The target is a COQ9 C-terminal domain-containing protein from Alphaproteobacteria.

Target sequence: MKSPLADAERDRLIAAMLPDVPFDGWSQHALRLAAERIGMPVAEARALFPRGAIDMVAAFSRWADRQMLDRVEAAPPEPLSLSRRIARALRVRFELLLPFREAVRRGMTVLAMPQNAPLGLRLLYETVDGIWYAVGDNSTDFSFYTKRASLAAIYGAAMLFWLDDRSPGCIETDAFVERRLADLHRVTELRERFEAAAERLPNPLRFFRPVR

Starting binder sequence: DEEEIIIIFAIVMSLFMKAVKEIIFNSDDSDDDDHHKPFSKTTMKLAKVIAAALFMIFSENVGSKYSKKVKSIFDFFLFFVDDSSKKPEKKKKR

A model of the two together, with the target as the first chain:
Amino acid sequence: MKSPLADAERDRLIAAMLPDVPFDGWSQHALRLAAERIGMPVAEARALFPRGAIDMVAAFSRWADRQMLDRVEAAPPEPLSLSRRIARALRVRFELLLPFREAVRRGMTVLAMPQNAPLGLRLLYETVDGIWYAVGDNSTDFSFYTKRASLAAIYGAAMLFWLDDRSPGCIETDAFVERRLADLHRVTELRERFEAAAERLPNPLRFFRPVR
Amino acid sequence: DEEEIIIIFAIVMSLFMKAVKEIIFNSDDSDDDDHHKPFSKTTMKLAKVIAAALFMIFSENVGSKYSKKVKSIFDFFLFFVDDSSKKPEKKKKR
Repeated sequence: MKSPLADAERDRLIAAMLPDVPFDGWSQHALRLAAERIGMPVAEARALFPRGAIDMVAAFSRWADRQMLDRVEAAPPEPLSLSRRIARALRVRFELLLPFREAVRRGMTVLAMPQNAPLGLRLLYETVDGIWYAVGDNSTDFSFYTKRASLAAIYGAAMLFWLDDRSPGCIETDAFVERRLADLHRVTELRERFEAAAERLPNPLRFFRPVR
Repeated sequence: DEEEIIIIFAIVMSLFMKAVKEIIFNSDDSDDDDHHKPFSKTTMKLAKVIAAALFMIFSENVGSKYSKKVKSIFDFFLFFVDDSSKKPEKKKKR
């Protein structure tokens, strides 16, 4: 378990790295420059990221999750639907990350390596769970996998769209997110209608059974 | 209930596929070209990474009997992405 002091020192280093990451990547060189910039011995900085780039990217991802939560919680409360609250949380996250968009792209490239897939999945879970927490959802009326997977798909697609969005204030990403949330609503609504209709059918037509 | 998990995965992958299709064709509209925008090949690779993450979420929660169905859905998505990213013959850029 990471200590709060170590997390604070990782955050200081990540913040100091961000100006160089677009050019040098999440690299030992960027880390050394960051350590020098904040007056930390390079050996101490390396000890905070013993696996190199993947530890740096993990720290950046977790920093972004905390920053998003803080900004959502600081916003004036408004009576918004769940869908609108998700869209707002995503907008907050993309606004937060916009100055560091190339660092995000570089981090996703690190996580794209097959050997890093378990970490990539863990960070995706953490972000998605953080979004659900930030929007104040405590419902138990959907399966855990439905909530995680649906939001992971929407967030993942939105991030891909966002990486290349040159529109003023990334308004096209906001619209893209709203379209994806509408898609999820329509699919959920159609599934509910199909299930209601299927209750009126003979039982054999509702059987799609696992093989024993 | 493994059948429900498979249905949810199919729905999630269909939603994600629709989203990726829009990204591909939105870049075409943006350039006013008749080819997909030269958005980075990195974006297509990252779409596959996200799809793989979704696949891992669901495949770990089904037995070996149903893991083949989950993989088939994932493989269809990979085929879609590869086919959509193919360079059309004689396609022109502005």

All structures and binding outcomes described here come from computation, and none has been measured.

The first trial makes F16M/E22Q in the binder's first helix, and predicted affinity decreases sharply. In the starting design, F16 rests on the target's A153 and A157, while E22 lies against target F176 and forms salt bridges with R179 and R180. The variant cannot be placed reliably on the target. Losing an aromatic ring and losing a negative charge could each be costly, and this pair does not separate them.

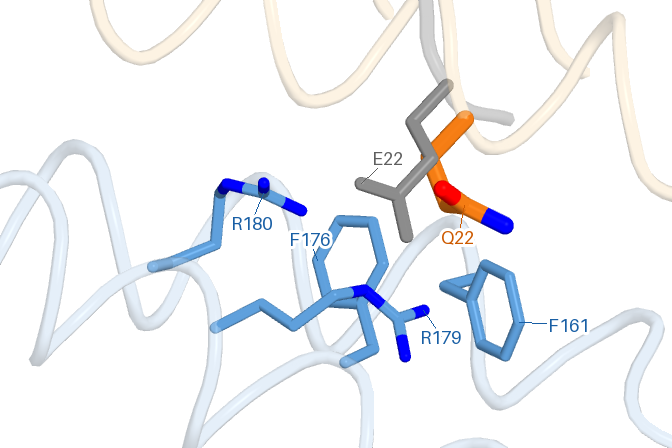
Binder substitution E22Q, with the old side chain in gray, the new one in orange, and target residues F161, F176, R179 and R180 in blue. In every panel, a dashed line is a polar contact in that particular model; the text counts only contacts that most of the models share.

With K18Y/E22Y, again made from the starting design, the protein is expected to be a much weaker binder. Binder K18 normally pairs with target D183, although it also sits near the like charges of R180 and R186. Tyrosine can reproduce neither that salt bridge nor those of E22, and its bulk may add to the problem. No dependable model of the complex emerges to test either explanation.

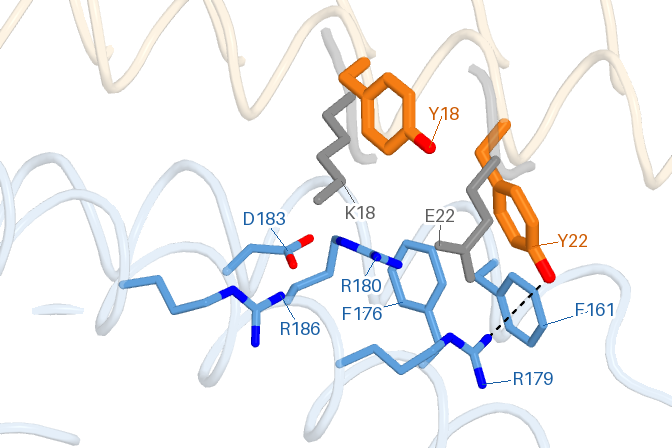
K18Y/E22Y beside target residues F176, R179, R180, D183 and R186.

E3G/F16M is computed to be strongly unfavorable. Binder position 3 has no lasting contact with the target before or after. M16 still reaches target A153 but no longer A157, and contacts elsewhere are both gained and lost. A plausible reading is that methionine covers this alanine surface less well than a broad phenyl ring, though glycine could also weaken the start of the helix.

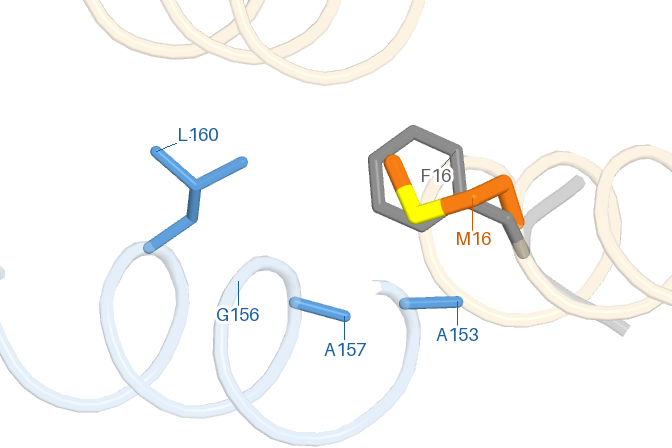
F16M with target residues A153, G156, A157 and L160.

The next trial, E22Q/K65R, is predicted to impair binding severely. Binder K65 lies in a loop without a persistent target contact, and arginine preserves its charge. Suspicion therefore falls on E22Q, which keeps roughly the shape of glutamate but removes the charge that pairs with target R179 and R180. This remains an inference, since the variant's bound position is uncertain.

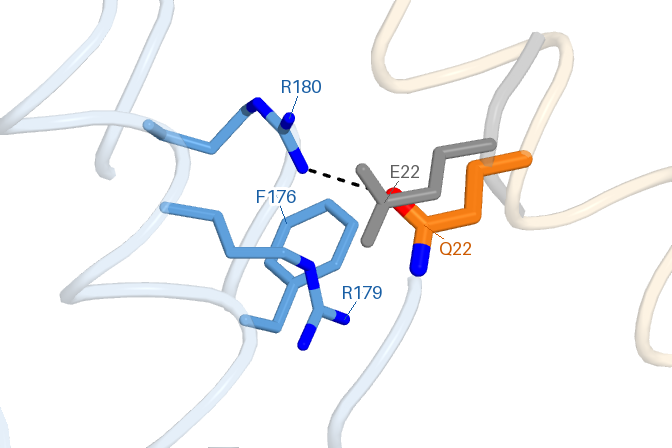
E22Q near target residues F176, R179 and R180.

T42L/V49Q changes the binder's second helix, and predicted affinity increases. Whereas T42 makes no consistent contact, L42 settles against target M108, a good hydrophobic match. Q49 keeps the contact that valine has with target A112 and adds hydrogen bonds to the backbone of L111 and A112. Nearby, binder L46 gains target A112, and binder A53 replaces I57 against target L121. Either substitution could account for the gain, and both are carried forward in the best design so far.

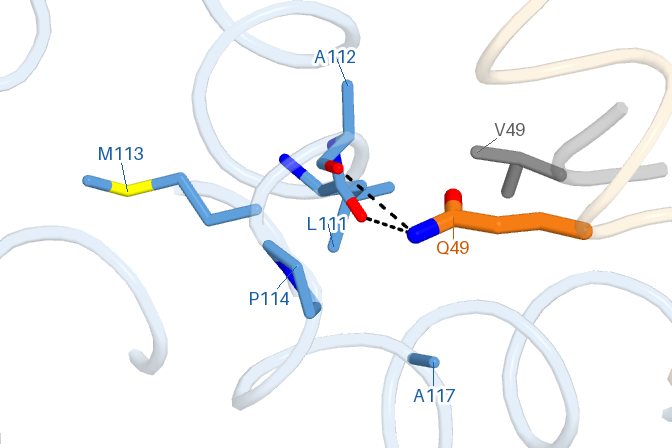
V49Q alongside target residues L111, A112, M113, P114 and A117.

Adding V12M/L46R to that design is predicted to impair binding. M12 retains target A149 and extends to S150. R46 stays against target M108 and L160 but gives up A112, while binder Q49 loses its hydrogen bond to A112 and binder I8 leaves target T146. The likelier cost is a charged group placed among nonpolar side chains, although M12 may contribute too.

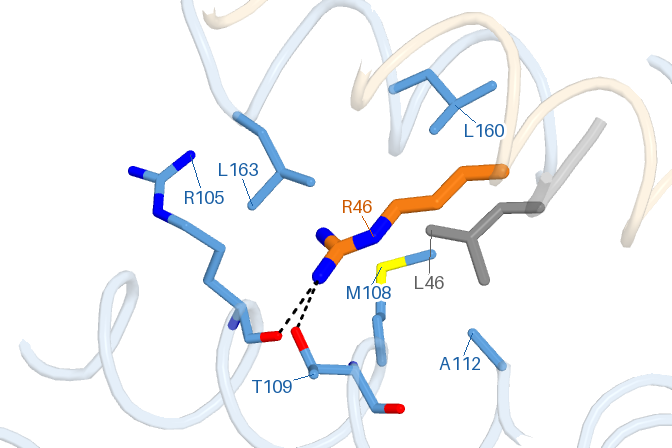
L46R among target residues R105, M108, A112, L160 and L163.

I11V/N61Q leaves predicted affinity essentially unchanged. Binder position 11 touches target V187 as either isoleucine or valine, and position 61 touches target Y145 with either amide. These contacts appear to tolerate a small change in side-chain length. Neither substitution is kept.

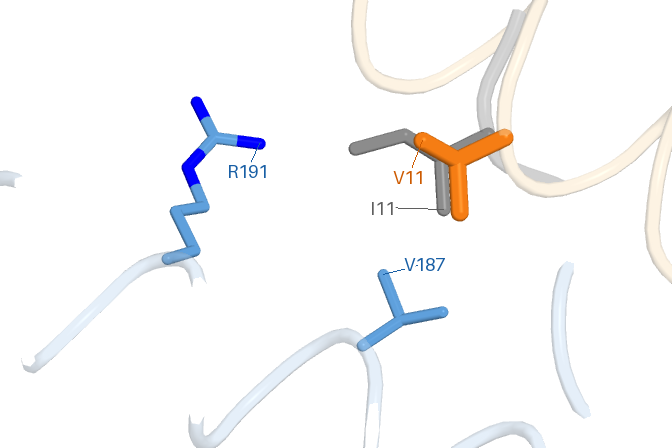
I11V next to target residues V187 and R191.

The I50M/M56L variant is expected to be a weaker binder than the best design so far. I50 fits against target L124, G156 and L160, and methionine keeps G156 and L160 but misses L124. At binder position 56, a faint contact with target L121 disappears. Binder I57 picks up L121, but binder L54 loses target A149. Branched isoleucine may fill the space beside G156 better than flexible methionine, though the substitutions are not tested separately.

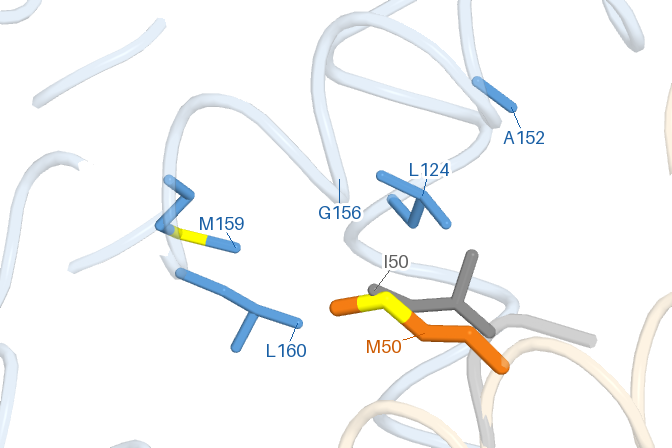
I50M with target residues L124, A152, G156, M159 and L160.

Under I5R/I23T, predicted affinity decreases steeply. Binder I23 occupies a hydrophobic patch formed by target A157, L160, F161 and F176, whereas the smaller, more polar threonine reaches only F161. R5 merely grazes target Y145, from a position that previously has no stable contact. The vacated patch is the more evident explanation, without ruling out a cost from the arginine.

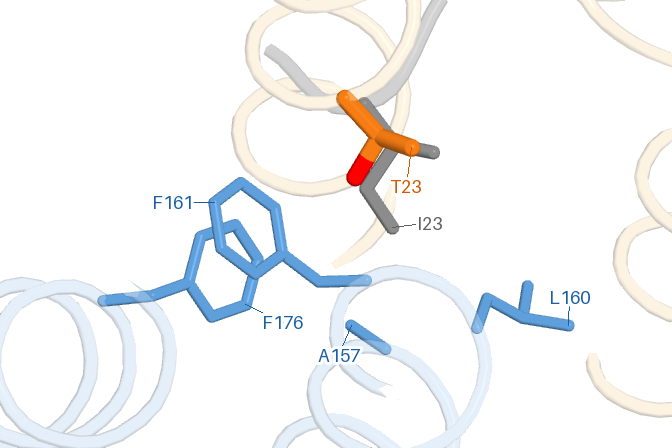
I23T facing target residues A157, L160, F161 and F176.

L15N/E22K is computed to be highly unfavorable. Binder L15 lies across target D183 and L184, and asparagine keeps only D183. K22 loses the contact with target F176 and the salt bridges to R179 and R180, instead bringing a positive charge close to R179. Binder V12 also separates from target A149. Charge repulsion and reduced hydrophobic contact probably combine to loosen the first helix.

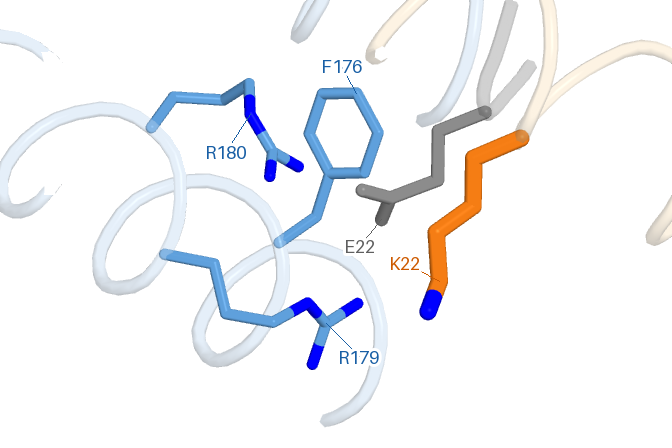
E22K beside target residues F176, R179 and R180.

The trial of A19E/L46F is predicted to impair binding greatly. In the best design so far, A19 sits against target R180, and L46 fits among target M108, A112 and L160. A glutamate near an arginine might look attractive, but both substitutions add bulk where the helices already meet the target. Crowding is only a possible cause, because the variant yields no trustworthy bound structure.

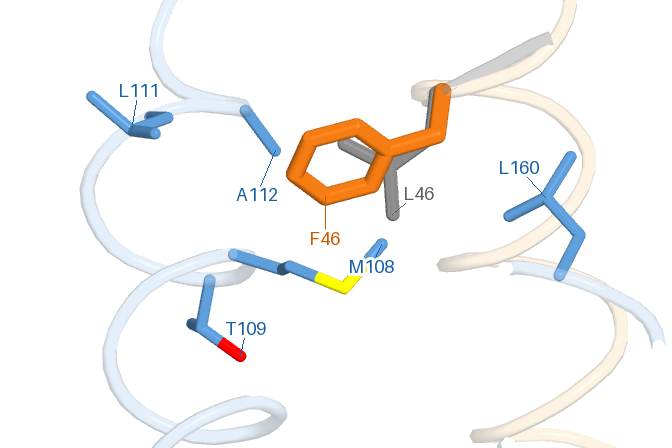
L46F with target residues M108, T109, L111, A112 and L160.

V12I/Q49M is predicted to improve binding. I12 keeps target A149 and also reaches S150. M49 trades glutamine's hydrogen bonds to the target backbone for nonpolar contact with L111, A112 and A117. Elsewhere, binder F58 gains target Y145, while binder I8 and L46 lose target T146 and A112, respectively. Fuller hydrophobic coverage at either substituted site could explain the result. Both substitutions join T42L in the best design so far.

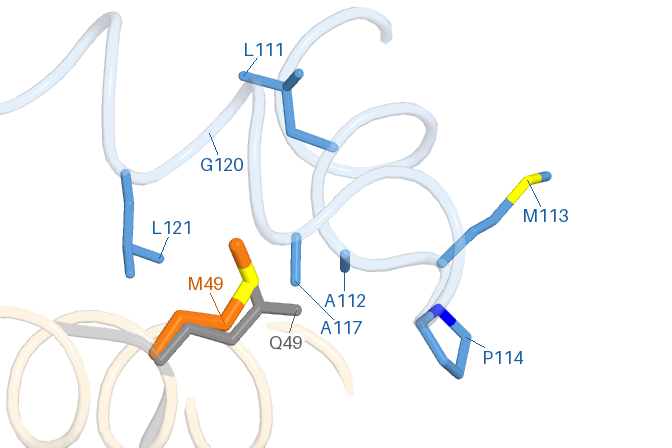
Q49M alongside target residues L111, A112, A117, G120 and L121.

Against this new baseline, T43S/M49Q is computed to be roughly neutral. Serine only brushes target L160, which T43 contacts more fully. Q49 hydrogen bonds to the backbone of target L111 while touching A112 and A117, and binder I50 gains target L124. Glutamine's polar interaction may be worth about as much as methionine's nonpolar one. The design keeps T43 and M49.

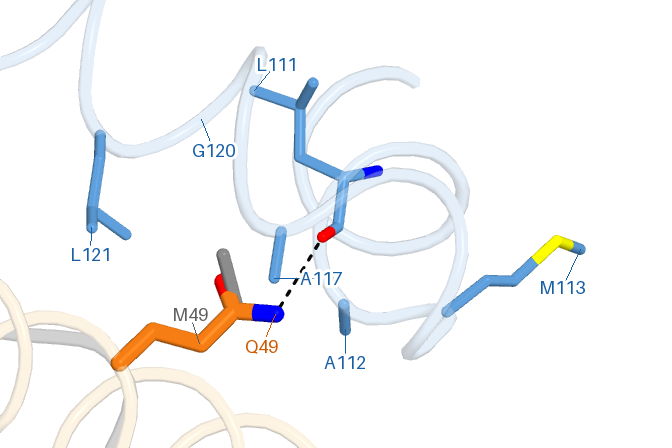
M49Q near target residues L111, A112, M113 and A117.

With E4K/V81L, predicted affinity holds about level. Neither binder position 4 in the first helix nor position 81 in the third engages the target consistently, before or after substitution. That probably explains why even a charge reversal has little effect here. Neither change is carried forward.

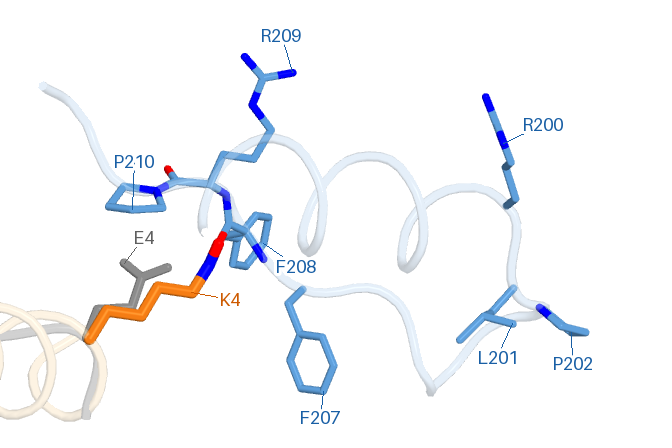
E4K with target residues R200, L201, P202, F207, F208 and R209.

For I8L/L54F, predicted affinity decreases. F54 keeps leucine's contacts with target A149 and A153 and adds A152, but the binder shifts on the target. Position 8 moves from light contact with target Y145 and T146 to R191. Despite some new contacts elsewhere, binder I50 loses target L160, and binder A53 loses both its packing and its backbone hydrogen bond with target Y125. The larger ring may push the second helix out of place, although L8 could also drive the movement.

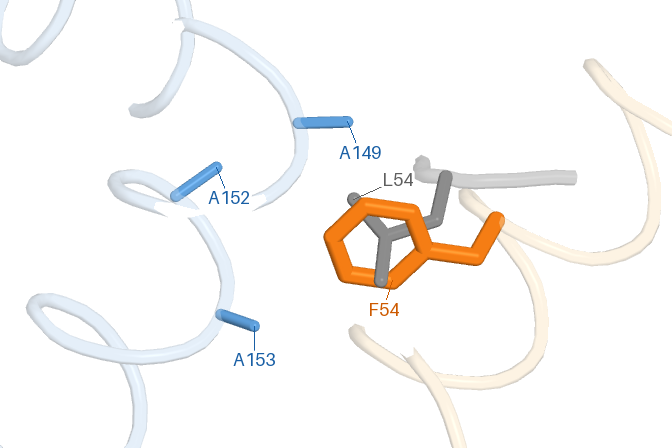
L54F facing target residues A149, A152 and A153.

The E4K/M49Q variant is expected to bind about as well as the best design so far. This time K4 touches target F208. Q49 replaces methionine's nonpolar contacts with hydrogen bonds to the backbone of target L111 and A112, and binder A19 loses contact with target R180. These changes appear to be minor or to offset each other, and the variant is not adopted.

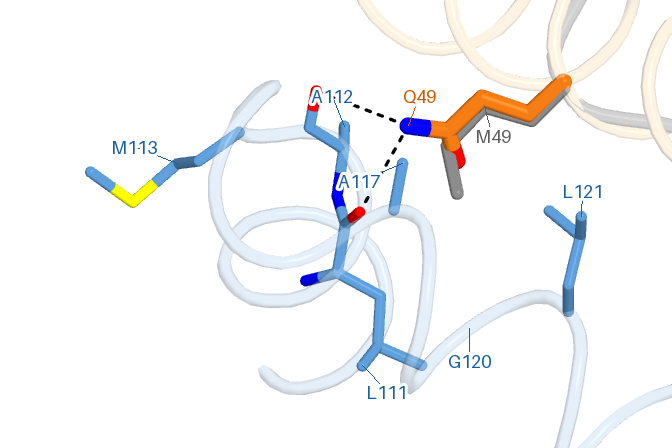
M49Q beside target residues L111, A112, A117 and L121.

N26Q/M49Q produces no appreciable change in predicted affinity. The longer Q26 makes fuller contact with target F161, which asparagine only skims. Q49 hydrogen bonds to the backbone of target L111 and A112 and lies against A112 and A117. The added contact brings no evident net benefit, so N26 and M49 stay.

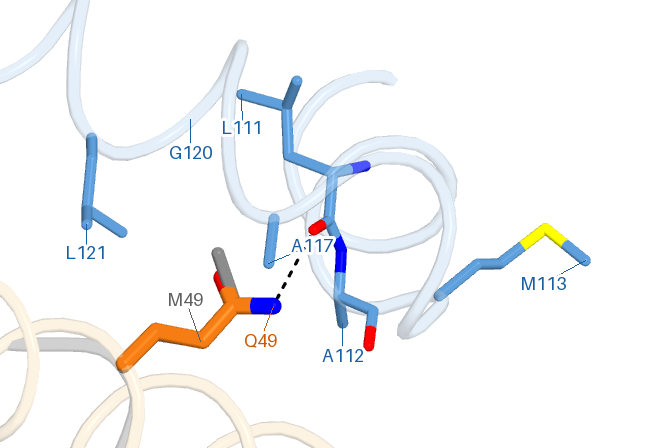
M49Q with target residues L111, A112, M113, A117, G120 and L121.

The best design overall carries V12I/T42L/V49M relative to the start. It is expected to be a stronger binder than the starting design, and its interface is modelled with confidence.

Final binder sequence: DEEEIIIIFAIIMSLFMKAVKEIIFNSDDSDDDDHHKPFSKLTMKLAKMIAAALFMIFSENVGSKYSKKVKSIFDFFLFFVDDSSKKPEKKKKR

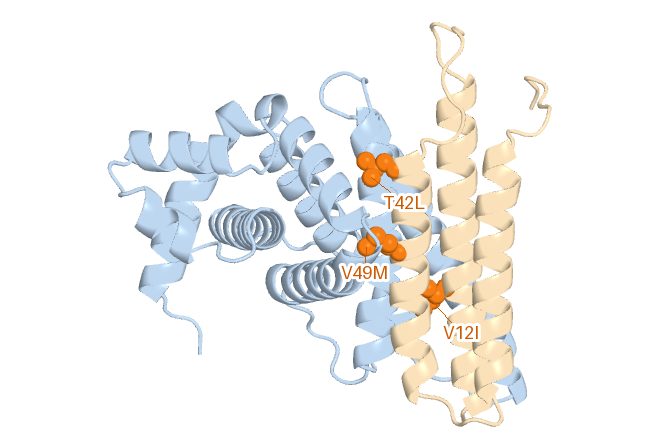
The whole final complex, with the target in pale blue, the binder in pale orange, and the side chains of V12I/T42L/V49M as orange spheres.

The predictions favor a binder that lays two largely hydrophobic helical faces on this target, with an acidic residue facing its R179 and R180. On the binder's first helix, that means E22 for the salt bridges, I23 for the patch around target F161 and F176, aromatic F16 over target A153 and A157, and L15 against target L184, with K18 near target D183. Every variant that replaces one of these has much lower predicted affinity, though each also carries a second substitution.

On the second helix, the models favor aliphatic side chains: L42 against target M108, L46 between target M108 and L160, I50 over target G156, and L54 against target A149 and A153. Binder position 49 appears to accept either methionine for nonpolar contact or glutamine for hydrogen bonds to the target backbone. Their near equivalence in several backgrounds suggests that I12, reaching target A149 and S150, supplies much of the predicted gain from V12I/Q49M, although no trial tests it alone. Conservative changes at binder positions 11, 26, 43 and 61 appear tolerated, as do those tried at 4 and 81.

The predictions argue against neutralizing or reversing the charge at binder position 22, putting polar or charged residues at 15, 23 or 46, and replacing F16 or I50 with methionine. Extra bulk at 19, 46 or 54 also calls for caution, since a larger side chain may gain a local contact while displacing the rest of the interface.